# Designing a nanobody against the sakacin-A immunity factor

The target is the sakacin-A immunity factor of Lactobacillaceae, which protects the bacterium from its own antimicrobial peptide. The binding site spans two helical stretches and the loop between them, mixing hydrophobic side chains, acidic groups and exposed backbone.

Target sequence: MKADYKKINSILTYTSTALKNPKIIKDKDLVVLLTIIQEEAKQNRIFYDYKRKFRPAVTRFTIDNNFEIPDCLVKLLSAVETPKAWSGFS

Starting nanobody (VHH): EVQLLESGGGLVQPGGSLRLSCAASGFTVNDYAMSWVRQAPGKGPEWVSGIFPNTNLTYYADSVQGRFTISRDNSKNTLYLQMNSLRAEDTAVYYCAREALDDGIYRLGVEYIDSRGQGTLVTVSS

Computed backbone of the complex, before any changes:
């Protein structure tokens, strides 16, 4: 598939923003995942959430953060959401 | 002008189901965190469920977890609450609410509501 340069640039922007957030950088598991997502995007690849690691990490962070979520995490969730299978099988 | 109009309330037996709708105008529902809040007779408001923009990131109060499902239809600019396995303690006026957006942070909670509708009454009675 062709690289989606618009999505890649968005991911780079939002991971950079997220990794500067004081509440986010205290969450070691979330930082690890954000770093992986950012490094893959630097290599012009999208780290899709196939292993279902990123969404649960954001879910837990949001609960722990009094149900507050920065826009950058919302945007990243959307950007790394796994593509739907066209045939119904994965 | 921001407007929220709840509908779908009514009288239902325990164990029954209802689907509440909230038609929004004056803003795009998917641009805001949105909540359902309920107020039982003689009680203060209780946050029930919320949904964040652009995602299926949803949250529920412990009292409704597993029974209620919040959803959004962006093509109709409408928020929904599917309520299953209803109990007498679910009797309340249900409000659709828009949560304030502040400095790039989305929030859920009664204290962050900047707009709500007039509500729709749900009565669960045998």
């Amino acid at each position: 598939m062709k690289a989606d340069y618009k999505k890649i640039n968005s991911i780079l922007t939002y991971t950079s923003t997220a990794l500067k957030n004081p509440k986010i950088i205290k969450d070691k598991d979330l930082v690890v995942l954000l770093t992986i997502i950012q490094e893959e995007a630097k290599q012009n690849r999208i780290f899709y959430d196939y292993k279902r690691k990123f969404r649960p990490a954001v879910t837990r962070f949001t609960i722990d953060n009094n149900f507050e979520i920065p826009d950058c995490l919302v945007k990243l969730l959307s950007a790394v959401e796994t593509p739907k299978a066209w045939s119904g099988f994965s | 002008e921001v407007q929220l109009l709840e509908s779908g309330g009514g009288l239902v037996q325990p164990g029954g189901s209802l689907r509440l709708s909230c038609a929004a105008s004056g803003f795009t529902v998917n641009d805001y965190a949105m909540s359902w809040v309920r107020q039982a007779p003689g009680k203060g408001p209780e946050w029930v469920s919320g949904i964040f923009p652009n995602t299926n990131l949803t949250y529920y109060a412990d009292s409704v977890q597993g029974r209620f499902t919040i959803s959004r239809d962006n093509s109709k600019n409408t928020l929904y609450l599917q309520m299953n396995s209803l109990r007498a303690e679910d009797t309340a006026v249900y409000y659709c609410a828009r949560e304030a957006l502040d400095d790039g942070i989305y929030r859920l909670g009664v204290e962050y509501i900047d707009s709500r509708g007039q509500g729709t009454l749900v009565t669960v009675s045998s």

Every structure and every change in binding described here is computed, not measured. Residues are numbered sequentially along each chain, not by an antibody scheme.

At the start, the binder's CDR2 residues Phe52, Thr55, Leu57 and Tyr59 cover target Thr59, Thr62, Ile63, Phe67, Ile69 and Leu77. In CDR3, Gly104, Tyr106 and Leu108 form backbone hydrogen bonds with target Asp71, Ile69 and Phe67 respectively, and Arg107 makes a salt bridge with target Glu68. Each candidate is made from the template, meaning the best design so far.

## 1. What does histidine do at binder position 106?

Y106H is predicted to be beneficial and enters the template. Histidine keeps both the backbone bond to target Ile69 and the hydrogen bond to target Asp71. The smaller ring gives up tyrosine's packing against target Ile69 and Val74, while binder Asn54 now reaches Val74. A compact polar ring may fit better beside the aspartate.

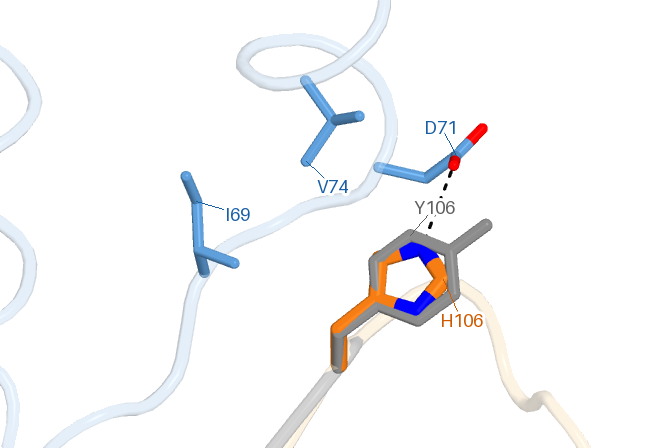
Y106H, with the old side chain gray, the new one orange, and target Ile69, Asp71 and Val74 blue. Dashes in these pictures mark polar contacts in a single prediction; the description keeps to bonds found in a majority of the models.

## 2. What if binder Tyr59 becomes arginine?

Y59R outperforms the template in silico and is carried forward. Tyrosine touches target Thr59, Thr62, Ile63 and Phe67 and bonds to the Thr59 backbone, whereas arginine retains only Phe67. The binder shifts: its Phe52 gains target Phe67, and its Asn54 trades target Val74 for hydrogen bonds to target Arg55. Binder Thr55 and Leu57 leave target Leu77. The benefit may come from this repositioning.

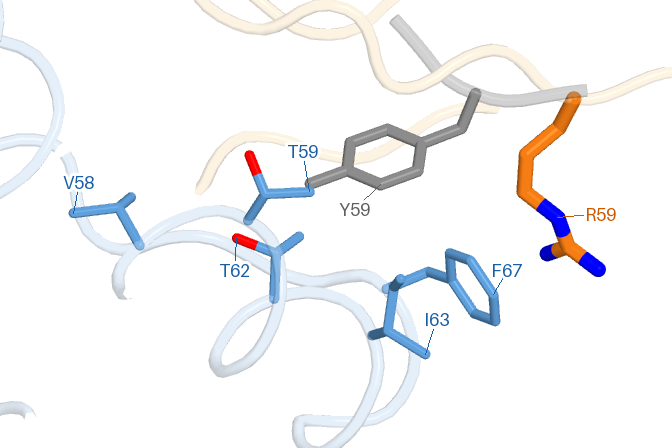
Y59R beside target Thr59, Thr62, Ile63 and Phe67.

## 3. How does histidine fare in place of binder Arg107?

R107H is predicted to be strongly deleterious. Arginine lies against target Glu68 and forms a salt bridge with it, while the candidate has no reliably modelled binding position. Histidine, shorter and mostly uncharged, probably cannot maintain the pairing.

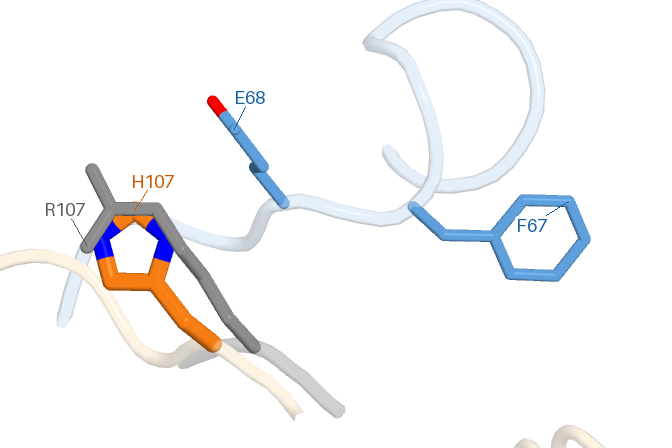
R107H near target Phe67 and Glu68.

## 4. What about leucine at the same position?

R107L underperforms by a wide margin in silico, and its placement on the target is uncertain. Leucine can mimic arginine's hydrocarbon stem but offers target Glu68 no charge, which suggests that packing alone is insufficient here.

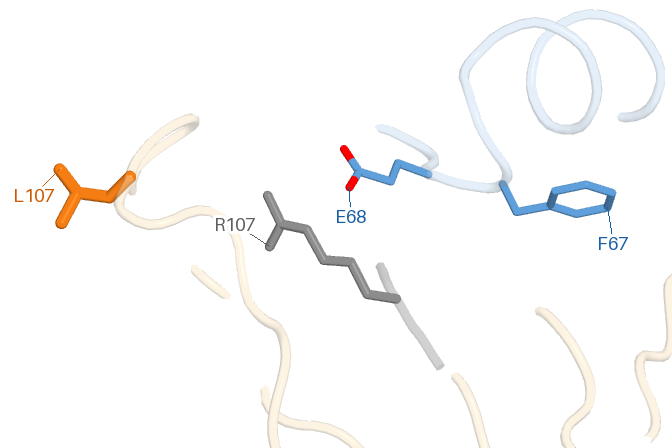
R107L laid onto the template's pose, with target Phe67 and Glu68.

## 5. What happens when binder Gly104 becomes glutamine?

The G104Q candidate is expected to be a much weaker binder. The backbone bond to target Asp71 survives, but nearby template contacts disappear: binder Ile105 with target Pro70, and binder His106 with target Val74. Adding a side chain may distort a loop shape that glycine adopts easily.

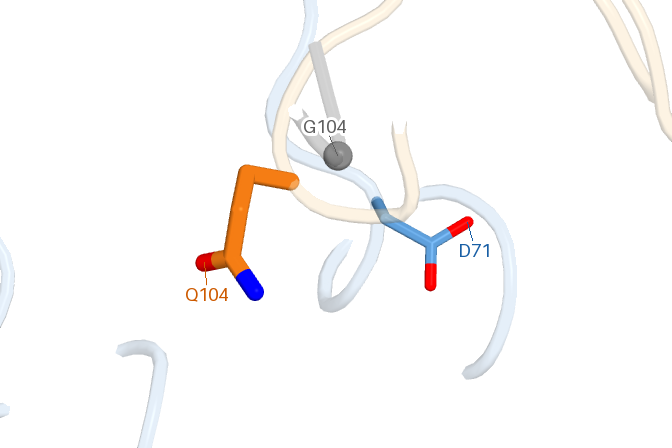
G104Q next to target Asp71.

## 6. How does isoleucine compare with binder Leu57?

L57I is predicted to be very harmful. The template's leucine rests against target Thr62, Ile63 and Phe67, and with isoleucine no dependable complex emerges. The two are equal in size, so isoleucine's branching nearer the backbone may be what spoils the fit.

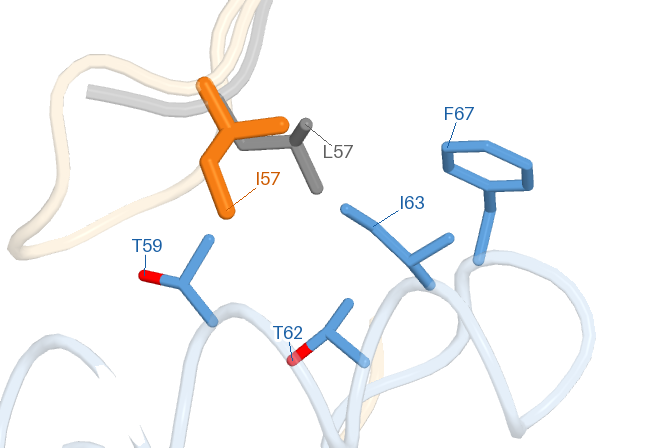
L57I overlaid on the template's pose, with target Thr62, Ile63 and Phe67.

## 7. What does asparagine do at binder position 104?

In silico, G104N underperforms badly. Glycine pairs with the backbone of target Asp71, but this candidate cannot be placed with confidence. Together with the glutamine result, that points to a need for glycine's small size or flexibility.

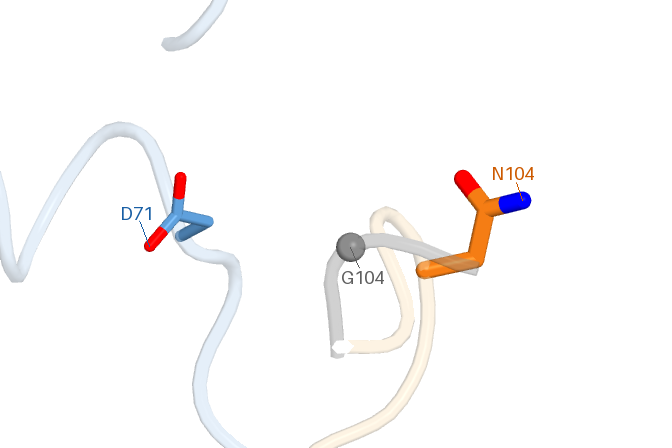
G104N laid onto the template's pose beside target Asp71.

## 8. What if binder Asn54 becomes aspartate?

N54D is expected to give a weaker binder. The backbone bond to target Arg55 and the contact with target Leu77 remain, and the side-chain hydrogen bond to Arg55 becomes a salt bridge. However, the new negative charge sits close to target Glu81, and repulsion may outweigh that gain.

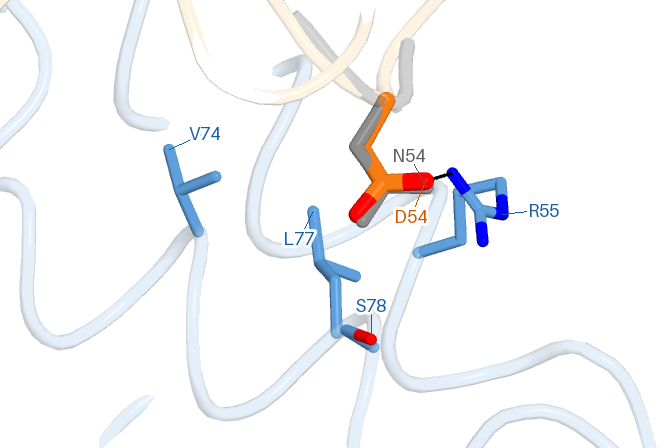
N54D among target Arg55, Val74, Leu77 and Ser78.

## 9. How does tyrosine fare at binder position 107?

R107Y is predicted to be highly deleterious. No trustworthy arrangement replaces the one in which arginine pairs with target Glu68. Like histidine and leucine, tyrosine lacks a dependable positive charge, the likely requirement here.

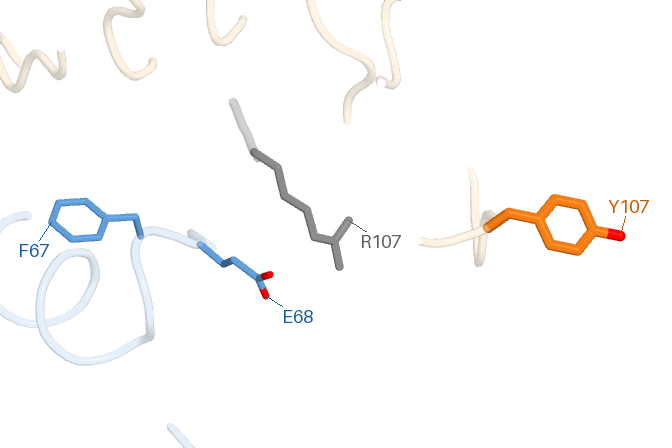
R107Y overlaid on the template's pose, with target Phe67 and Glu68.

## 10. What happens with alanine in place of binder Phe52?

A far weaker binder is expected from F52A. The phenyl ring nestles against target Thr62, Phe67 and Ile69, and without it the binding position is unresolved. Alanine's methyl group presumably leaves this largely hydrophobic patch unfilled.

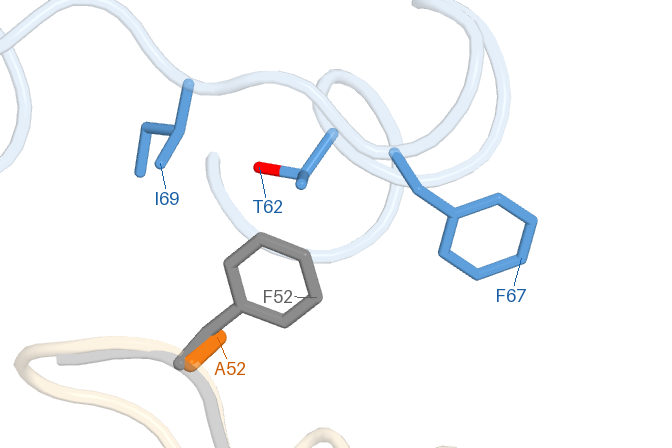
F52A laid onto the template's pose, with target Thr62, Phe67 and Ile69.

## 11. What does arginine do at binder position 54?

N54R greatly underperforms in silico. Asparagine bonds to target Arg55 and touches target Leu77, while the candidate yields no convincing complex. A long, positive side chain may be repelled by Arg55.

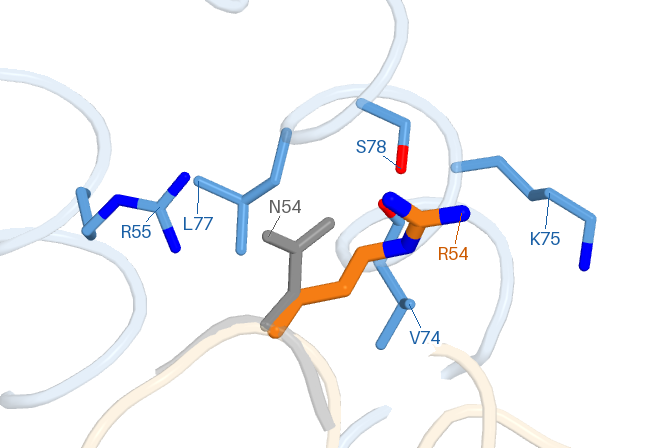
N54R overlaid on the template's pose, near target Arg55, Lys75 and Leu77.

## 12. What if binder His106 returns to tyrosine?

H106Y is predicted to be very harmful. In the current template, histidine touches target Ile69, Asp71 and Val74 and hydrogen-bonds to the first two. Tyrosine fits the starting complex, yet now gives no reliable placement. The shift that accompanies binder Arg59 may leave less room for the larger ring.

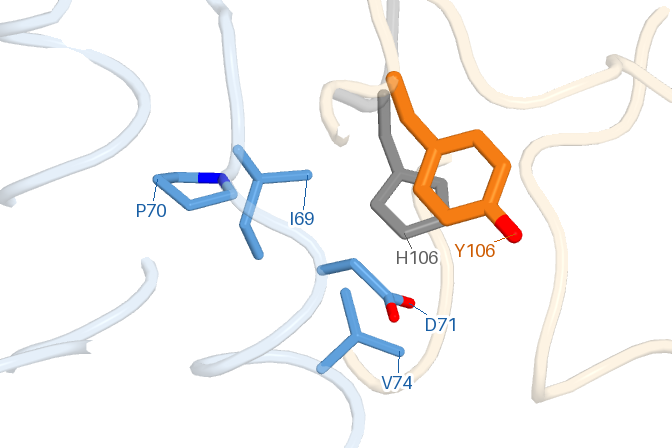
H106Y beside target Ile69, Pro70, Asp71 and Val74.

## 13. And phenylalanine at binder position 106?

With H106F, the design is expected to be a much weaker binder, and its position on the target is uncertain. Phenylalanine is bulkier than histidine and cannot supply its side-chain hydrogen bond to target Asp71. Since tyrosine also fares poorly, size may matter as well as polarity.

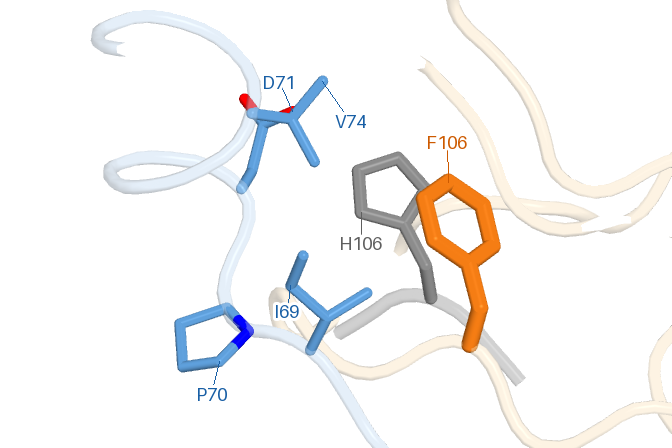
H106F laid onto the template's pose, with target Ile69, Asp71 and Val74.

## 14. How does tyrosine fare at binder position 54?

N54Y is predicted to be helpful and joins the template. The side-chain bond to target Arg55 goes, but the backbone bond stays. The ring extends the packing from target Leu77 to Val74 and Ser78, and a hydrogen bond to Ser78 forms. Tyrosine seems to suit this helix by covering more of it without the charge of aspartate or arginine.

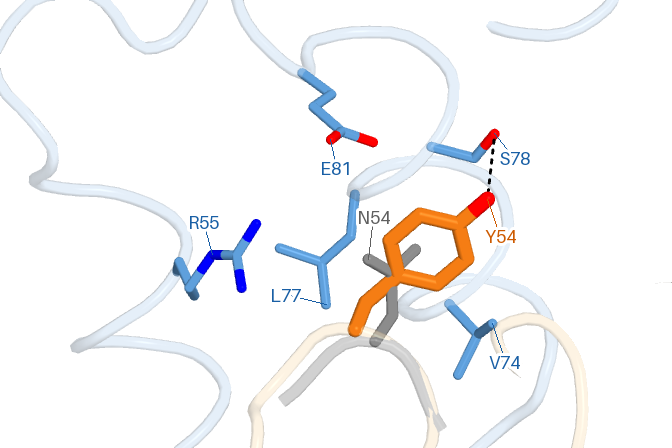
N54Y among target Arg55, Val74, Leu77, Ser78 and Glu81.

## 15. What if binder Arg59 returns to tyrosine?

R59Y underperforms the new template heavily in silico. Tyrosine recovers its contacts with target Thr59, Thr62 and Ile63, and binder Thr55 regains target Leu77. Meanwhile, binder Phe52 loses target Phe67, and binder Tyr54 exchanges target Arg55 and Leu77 for Lys75 and a backbone bond to Ser78. These trades do not clearly explain so large a drop, though arginine may let its neighbours sit better.

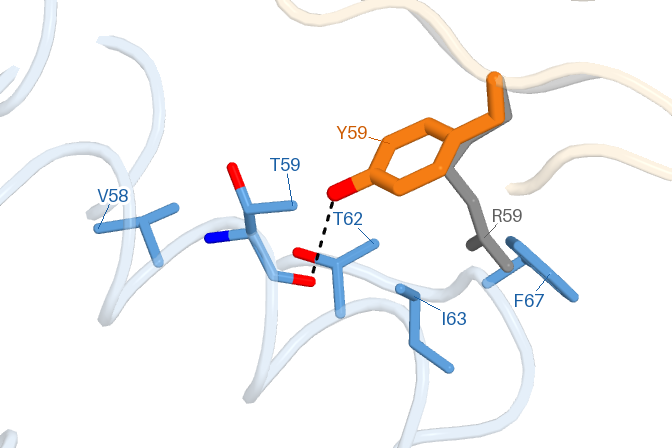
R59Y, with the old binder laid onto the new pose, near target Thr59, Thr62, Ile63 and Phe67.

## 16. What does threonine do in place of binder Ile105?

I105T is predicted to be strongly deleterious. Isoleucine leans on target Glu68 and Pro70, whereas threonine makes no consistent contact. The binder moves, and its Leu57 loses target Phe67. The larger, nonpolar side chain probably helps hold CDR3 against the target loop.

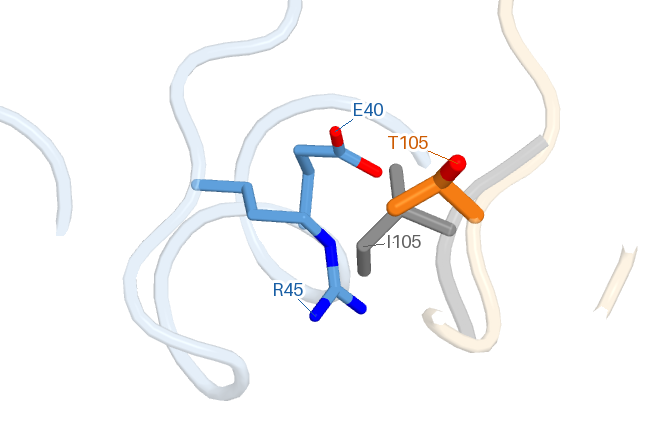
I105T, with the old binder laid onto the new pose, and target Glu40 and Arg45.

## 17. How does phenylalanine compare with binder Leu101?

The L101F candidate is expected to be a far weaker binder. Leucine touches target Asp71, and phenylalanine leaves the complex poorly defined. The rigid ring may crowd a spot that binder Gly104 and His106 also use.

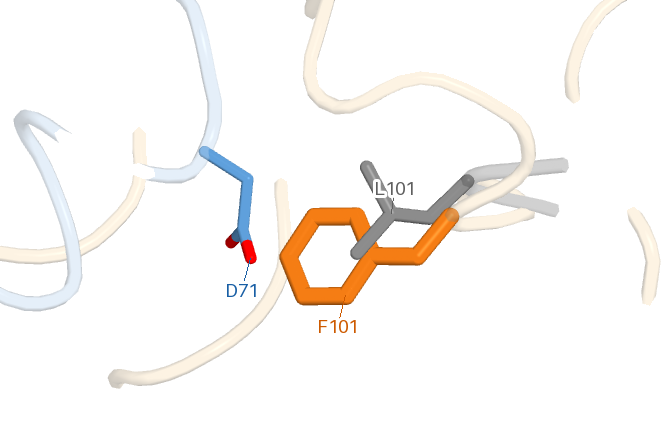
L101F overlaid on the template's pose beside target Asp71.

## 18. What happens with glutamate at binder position 59?

R59E is predicted to be severely harmful. Arginine lies against target Phe67, while the candidate finds no credible binding position. Repulsion from the acidic site is plausible, although arginine's contacts include no salt bridge to support that idea.

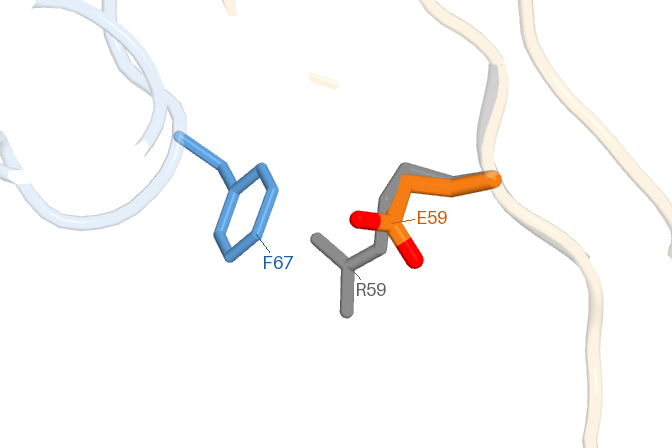
R59E laid onto the template's pose beside target Phe67.

## Which design comes out best?

The best design carries N54Y/Y59R/Y106H. It far outperforms the starting nanobody in silico, and its interface is predicted with moderate confidence.

Final sequence: EVQLLESGGGLVQPGGSLRLSCAASGFTVNDYAMSWVRQAPGKGPEWVSGIFPYTNLTRYADSVQGRFTISRDNSKNTLYLQMNSLRAEDTAVYYCAREALDDGIHRLGVEYIDSRGQGTLVTVSS

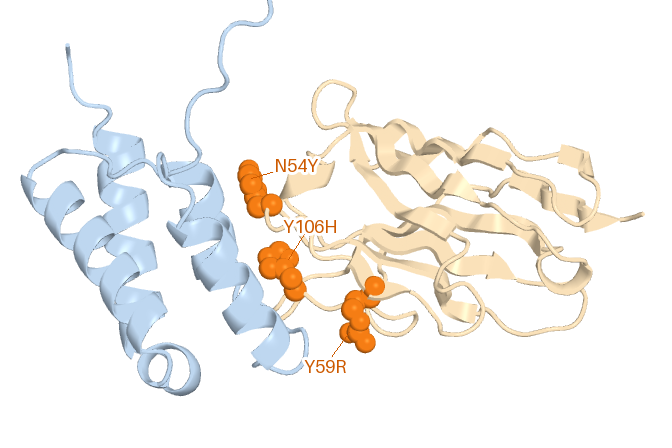
The final complex, with the target pale blue, the binder pale orange and the N54Y/Y59R/Y106H side chains as orange spheres.

## What does this target want from a binder?

The predictions favor a CDR3 that pairs with the backbone of target Ile69 and Asp71. That means glycine at binder position 104 and a compact, hydrogen-bonding histidine at 106. Around them, binder Leu101 meets target Asp71, nonpolar Ile105 covers target Glu68 and Pro70, and Arg107 supplies a positive charge for Glu68.

In CDR2, they favor aromatic Phe52 and aliphatic Leu57 over the patch around target Thr62 and Phe67. Tyrosine is preferred at 54, against target Val74, Leu77 and Ser78, and arginine at 59, apparently for the overall fit it allows.

The predictions argue against a charge at binder position 54, tyrosine or glutamate at 59, amide side chains at 104, greater bulk at 101 or 106, and neutral residues at 107. They also disfavor shrinking the hydrophobic side chains at 52 and 105 or moving the branch at 57.